The target is pyridoxine/pyridoxamine 5'-phosphate oxidase.

Target sequence: MLSPEVRAFLAEPRFAVLATINGDGSPQQTVMWYDLEGDAILMNTAEGRIKAGNLRRDPRVSICVEDGYRYVTITGRACLIEDQERAQADIVRLAMRYHGEERARSIAEQFRGQRRITILVPIERVSAHGF

Starting minibinder sequence: MTPEDRELFERIVKKRLGSDDVESLVAVQMKPEPGGKRRVDLEISHKGRPYVAKLHLDKDDNVLEVNIFELDV

All structures here are computed rather than measured, so read every effect on binding as a prediction.

If we make E43F in the starting binder, our first baseline, do we lose affinity?

Yes, predicted affinity falls sharply. On the binder's second strand, E43 lies against the target's W33 and H99 and hydrogen-bonds to both. A phenylalanine side chain cannot make those bonds, which may explain why the variant cannot be placed reliably on the target. The mutation is dropped.

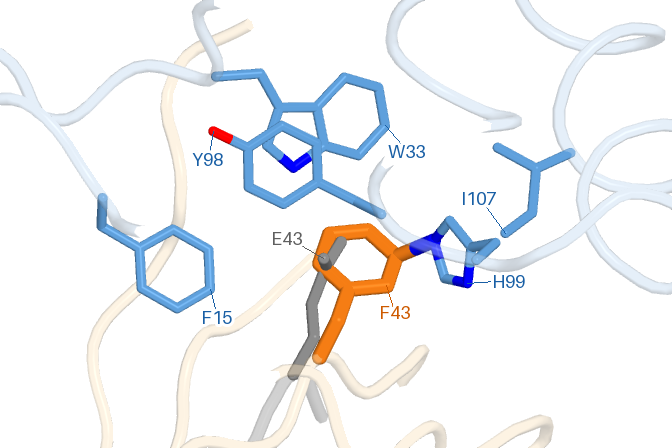
E43F near the target's F15, W33, Y98 and H99, with the old side chain gray, the new one orange and target residues blue. These views use one predicted model apiece and draw its polar contacts as dashes; the text counts only contacts that most of the models share.

Is it correct to say that K31Y+R39Q+E43F+V52A outperforms the baseline in binding the target?

No, it is predicted to underperform badly, and its position on the target is uncertain. In the baseline, binder K31 forms a salt bridge with target D67, binder V52 rests on target F15, and binder R39 only grazes the surface. E43F is damaging alone, so the other mutations cannot be judged. None is kept.

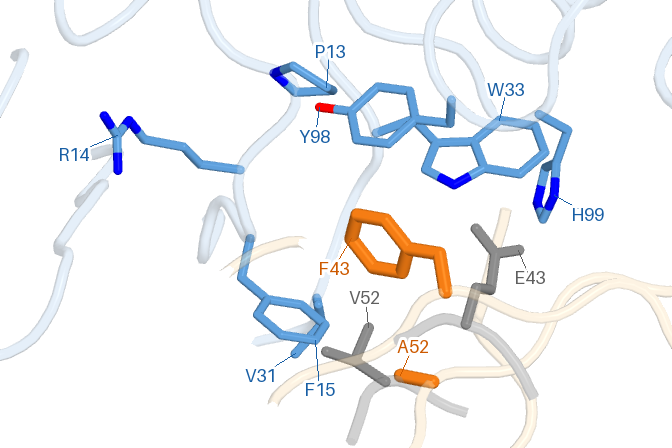
E43F and V52A with the target's F15, V31, W33 and H99.

Can you tell whether E43D damages the interface?

Yes, binding likely suffers greatly. The shorter aspartate keeps the charge and still hydrogen-bonds to the target's W33 and H99, while binder V26 loses contact with target R103. The binder may have to shift to make up the missing reach, though the contacts do not fully explain so large a loss. E43 stays.

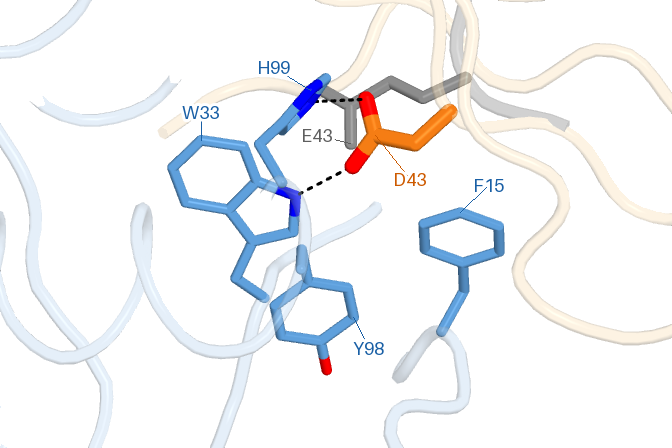
E43D beside the target's F15, W33, Y98 and H99.

Would you expect D72L to help the binder engage the target?

No, it should hinder engagement. Near the binder's C terminus, D72 forms salt bridges with the target's R49 and K51. Leucine preserves the backbone hydrogen bond to target V31 and still contacts both basic residues, but cannot pair with their charges. That is the probable cost, and D72 is retained.

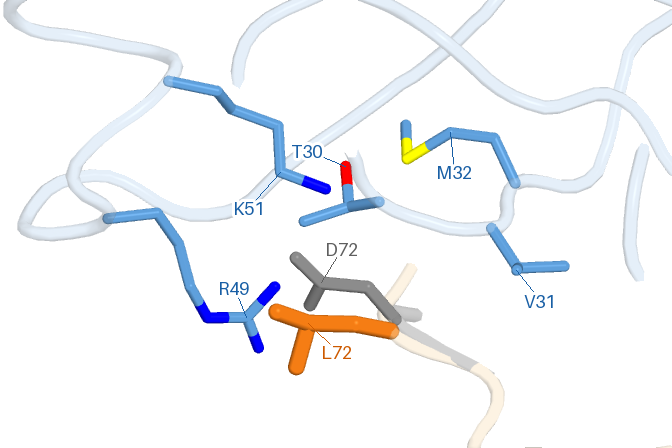
D72L with the target's T30, V31, R49 and K51.

What's the likely effect of Q29V+K31H+D72P+V73S?

Likely a large loss in binding, and no dependable bound arrangement emerges. Proline at binder position 72 has neither the charge for the salt bridges nor a backbone NH to donate. Serine lacks the hydrophobic bulk that binder V73 sets against target W33 and F111. The side chains pairing with target E12 and D67 change too, so no single cause can be named. The set is discarded.

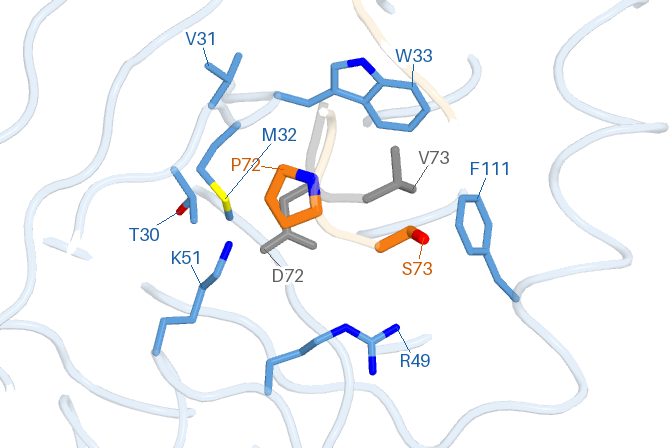
D72P and V73S among the target's V31, W33, R49, K51 and F111.

If we make M30G, do we lose affinity?

No, we are predicted to gain it, and M30G enters the baseline. The binder's loop residue M30 has no lasting contact, and glycine only brushes target D67. Next to it, however, binder K31 gains a backbone hydrogen bond to target D67 and leans on target R70. Binder L25 also meets target H99, while binder V26, V28 and Q29 each give up a contact. Glycine's flexibility may let the loop settle more favorably.

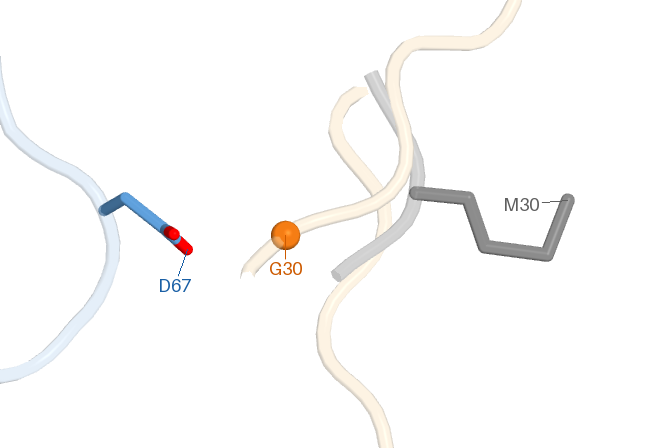
M30G near the target's D67, with the old binder laid onto the new pose.

Is it correct to say that the L71Y variant outperforms this baseline?

No, it is computed to underperform by a wide margin. On the binder's fourth strand, L71 nestles among the target's F15, V31, M32 and W33. Tyrosine loses the M32 contact, and binder E43 loses both its packing and its hydrogen bond with W33. The larger, more polar ring seems to fit poorly and disturb its neighbors, so L71 stays.

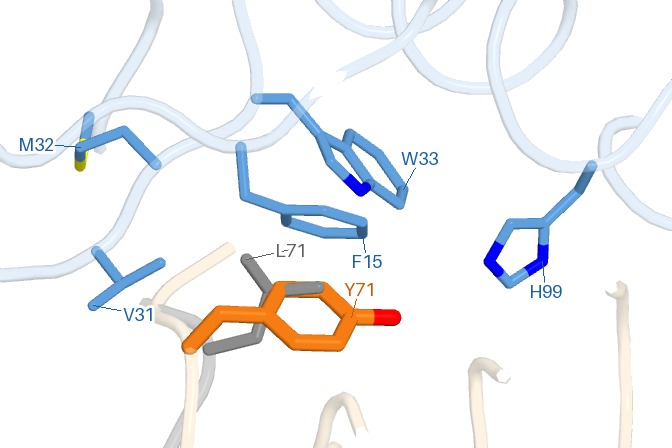
L71Y with the target's F15, V31, M32 and W33.

Could you say whether K31R+R39M+F69R+L71M damages the interface?

Yes, binding likely suffers severely. Methionine at binder position 71 misses target M32, as tyrosine does, and R69 hardly reaches target V31, which F69 covers. Binder R31 forms a salt bridge with target D67 but sits near the like charge of target R14. Poorer hydrophobic packing and repulsion may both contribute, and nothing is carried forward.

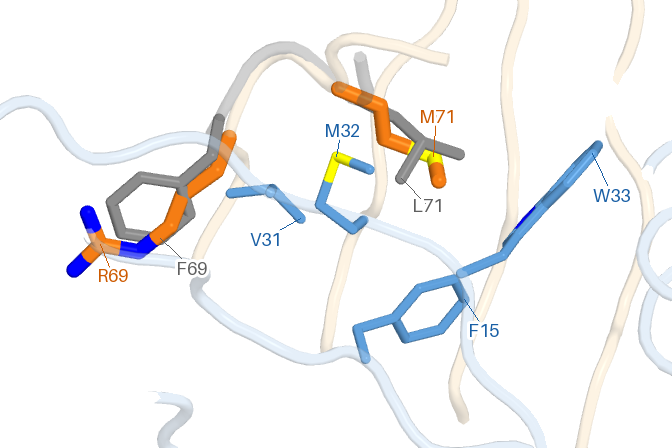
L71M and F69R against the target's F15, V31, M32 and W33.

Would you expect D41E to help engagement?

No, it should weaken it. Both acids touch the target's F15 from the binder's second strand, but the longer glutamate brings its negative charge close to target E66. Repulsion plausibly outweighs a new contact between binder V26 and target H99. The baseline keeps D41.

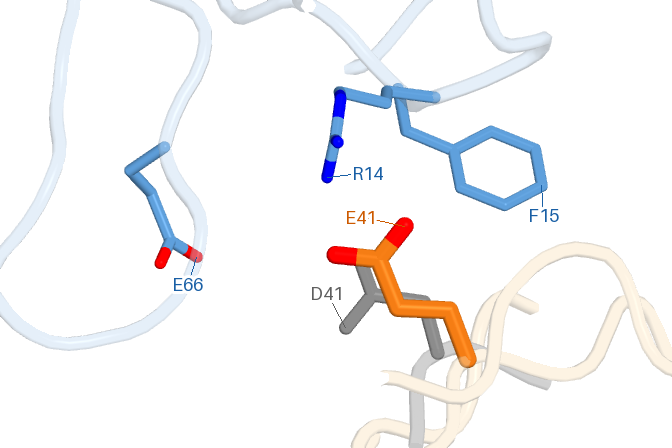
D41E near the target's R14, F15 and E66.

What's the likely effect of E23M+G30S+E43D+F69V?

Likely a steep drop in binding, with no trustworthy placement of the binder. This step removes binder E23's salt bridge to target R103, replaces the loop glycine and shrinks the side chain lying on target V31. It also includes E43D, which is very costly alone and could be enough here. All four are dropped.

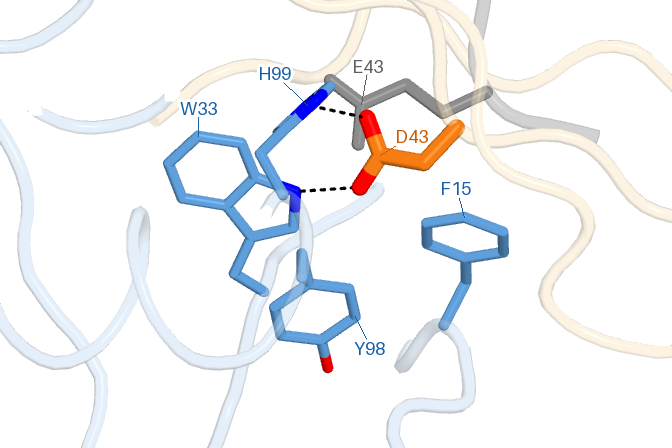
E43D with the target's F15, W33, Y98 and H99.

If we make E23I+E43K+E70D+L71Q, do we lose affinity?

Yes, predicted affinity falls a long way, and the bound geometry is unresolved. Lysine puts a positive hydrogen-bond donor where binder E43 offers acceptors to target W33 and H99. Glutamine brings a polar group to the hydrophobic site of binder L71. Either could hurt, as could losing the salt bridge to target R103, but this step cannot separate them. The baseline stands.

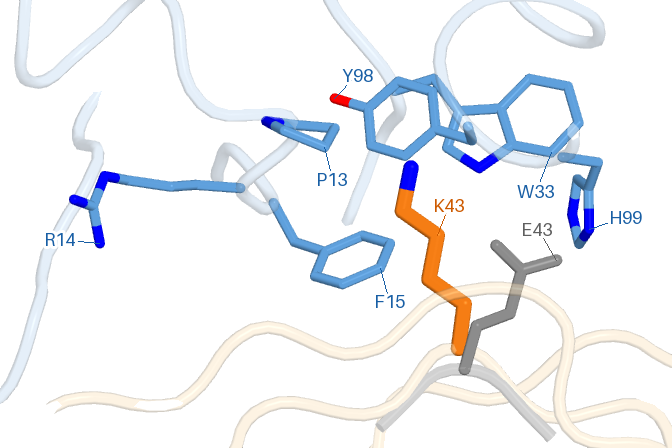
E43K near the target's F15, W33 and H99, with the variant laid onto the earlier design's pose.

Is it correct to say that P3E+E7K+G30S+E43Q outperforms the baseline?

No, its modeled binding is far poorer. Binder positions 3 and 7 lie in the first helix and make no regular target contact. Q43 still hydrogen-bonds to target W33 and H99, but lacks the charge and no longer touches target F15. Binder K31 also loses the contacts that came with G30. Either G30S or E43Q could be responsible, and the set is rejected.

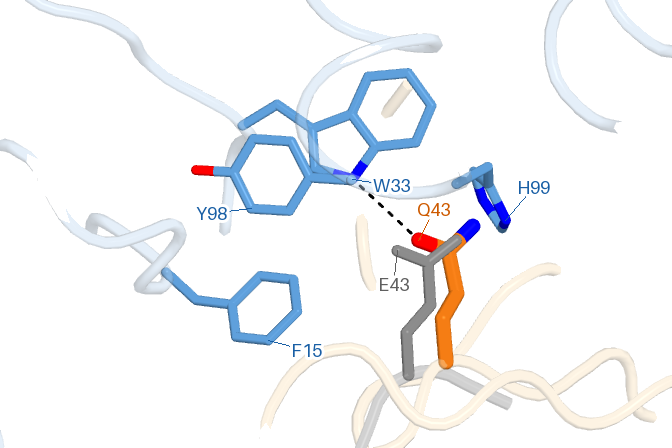
E43Q beside the target's F15, W33, Y98 and H99.

Would you be able to tell whether L25R+R39L+E43S+K54Q damages the interface?

Yes, binding likely suffers heavily. The binder's short S43 gives up target W33 and bonds to the backbone of target Y98 instead. Binder Q54 makes only a hydrogen bond with target E66, where lysine makes a salt bridge. Binder F69 and L71 lose their respective contacts with target V31 and M32, suggesting a wider shift that cannot be traced to one mutation. None is adopted.

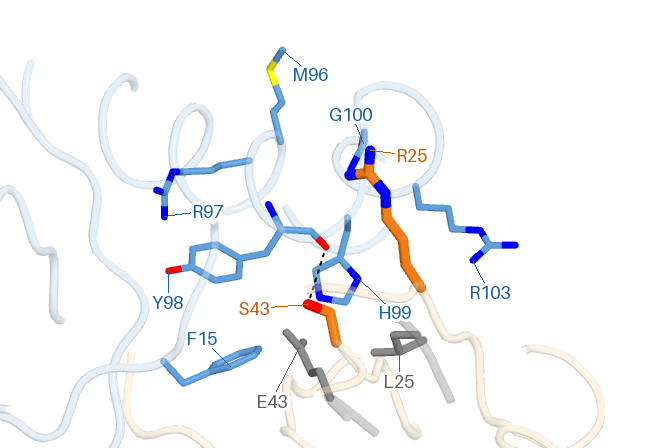
E43S and L25R with the target's F15, Y98, H99 and R103.

Would you expect V52K to help the binder engage the target?

No, it should hinder engagement greatly. V52 sits on the binder's third strand against the aromatic ring of target F15. A long, charged side chain is probably costly to bury there, although the variant yields no reliable complex in which to check this. V52 remains.

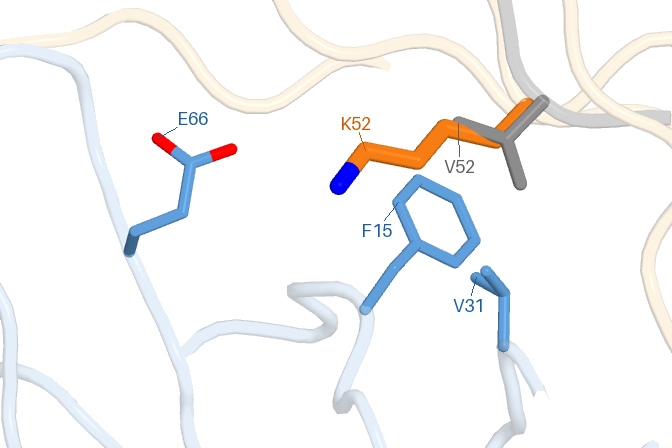
V52K near the target's F15, V31 and E66.

What's the likely effect of Q29P+N62R+V66L+E70P?

Likely a gain in binding, and all four mutations join the baseline. Binder positions 29, 62 and 66 have no persistent target contact before or after, and position 70 only skims target V31. The visible gain is binder V26 settling against target H99. The prolines might stiffen the backbone in a useful shape, but the contacts explain little and no one mutation can take the credit.

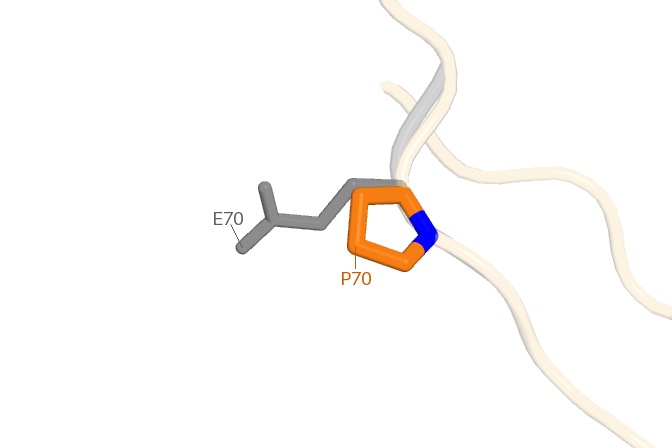
E70P, with no target residue close enough to be drawn.

If we make R49K in the binder, do we lose affinity?

No, predicted affinity is about the same. This third-strand residue, distinct from the target's own R49, stays positive and makes no sustained contact in either form. Binder V28 slips off target P13 at no evident cost. With no clear gain, the baseline keeps arginine.

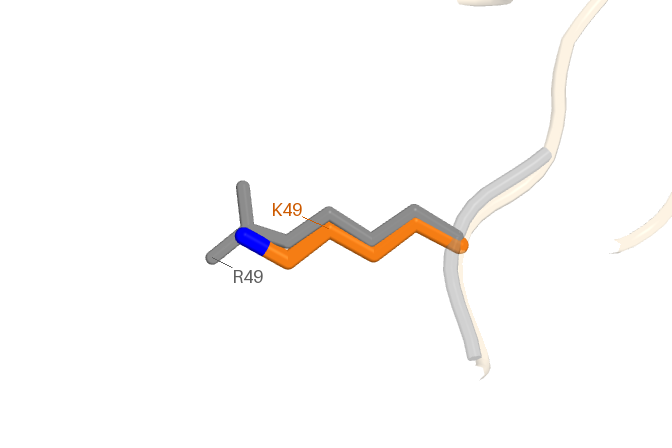
The binder's R49K, with no target residue near enough to show.

Is it correct to say that L25A+R39K+V52L+P70L outperforms the baseline?

No, it is expected to fall far short. Binder A25 still touches target H99, and binder L52 still meets target F15 and V31. However, binder K39 scarcely reaches target G68, binder V26 leaves H99, and binder D41 approaches the like charge of target E66. These modest shifts do not clearly account for the size of the loss. The set is dropped.

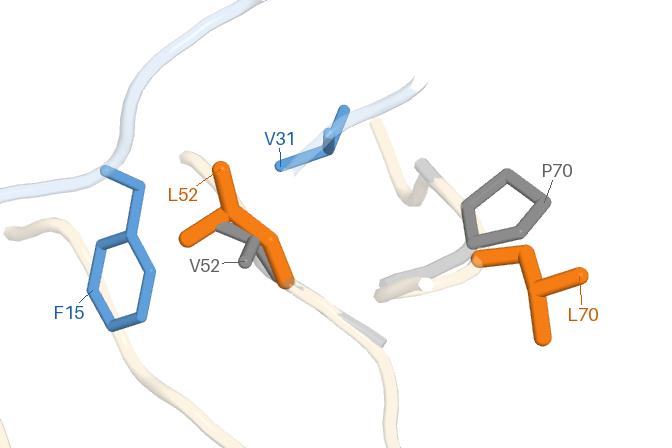
V52L and P70L with the target's F15 and V31.

Can you tell whether S24V damages the interface?

No, it likely benefits binding, and S24V is carried forward. Neither residue holds a target contact from this spot on the binder's first strand. Farther along, binder V28 gains packing against target R14, and binder P29 gains a backbone hydrogen bond to it. Valine favors strand conformations, so it may act indirectly by steadying this segment.

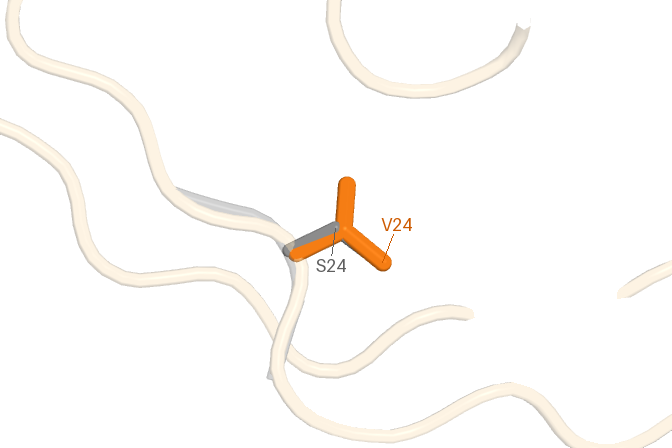
S24V, with no target residue within drawing distance.

Would you expect G30K to help engagement?

No, it should hinder it. Where glycine only brushes the target, lysine forms a salt bridge with target E66 and lies against D67. Yet binder P29, K31 and R39 lose contacts with target R14, R70 and G68, respectively, and binder D41 moves near the negative E66. Like methionine, lysine may prevent the loop shape that glycine allows. G30 stays.

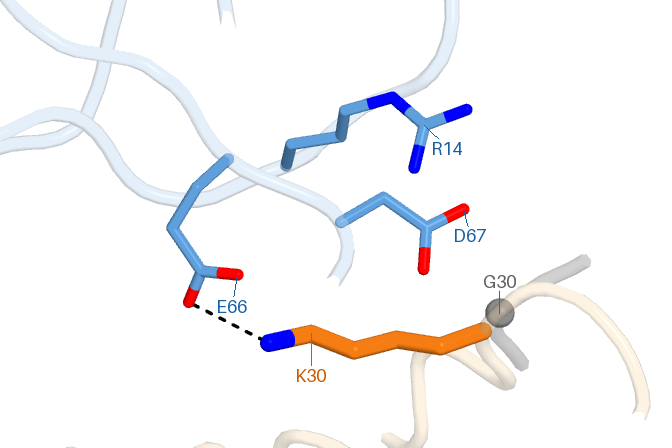
G30K beside the target's R14, E66 and D67.

The best design overall carries S24V+Q29P+M30G+N62R+V66L+E70P. It is predicted to bind far better than the starting binder, with a confidently modeled interface.

Final sequence: MTPEDRELFERIVKKRLGSDDVEVLVAVPGKPEPGGKRRVDLEISHKGRPYVAKLHLDKDDRVLELNIFPLDV

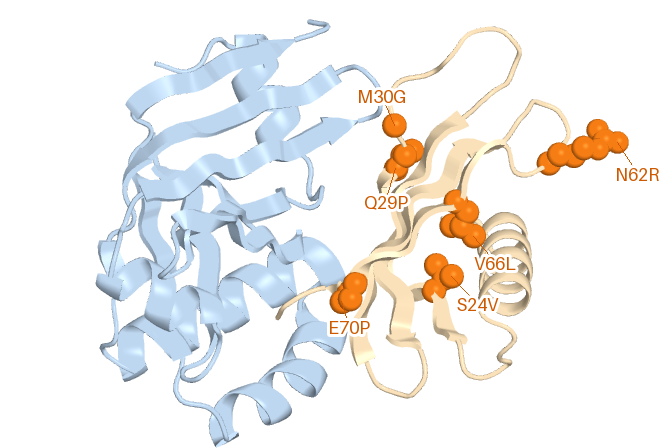
The whole final complex, with the target pale blue, the binder pale orange and side chains that differ from the start as orange spheres.

The predictions favor a binder that covers the target's F15, V31, M32 and W33 with well-fitted hydrophobic side chains: leucine at binder position 71, supported by V52, F69 and V73. Beside that patch they favor glutamate at 43, with the reach to hydrogen-bond to target W33 and H99. Complementary charges complete the interface, with binder D72 facing target R49 and K51, and binder K54 facing target E66.

They also favor residues that appear to shape the binder: glycine at 30, which seems to help K31 meet target D67 and R70, valine at 24, and Q29P+N62R+V66L+E70P as a group. They argue against replacing binder E43 even with aspartate, putting tyrosine at 71 or lysine at 52, trading the charge at 72 for leucine, lengthening D41 toward target E66, or adding a long side chain at 30, even one that makes a new salt bridge.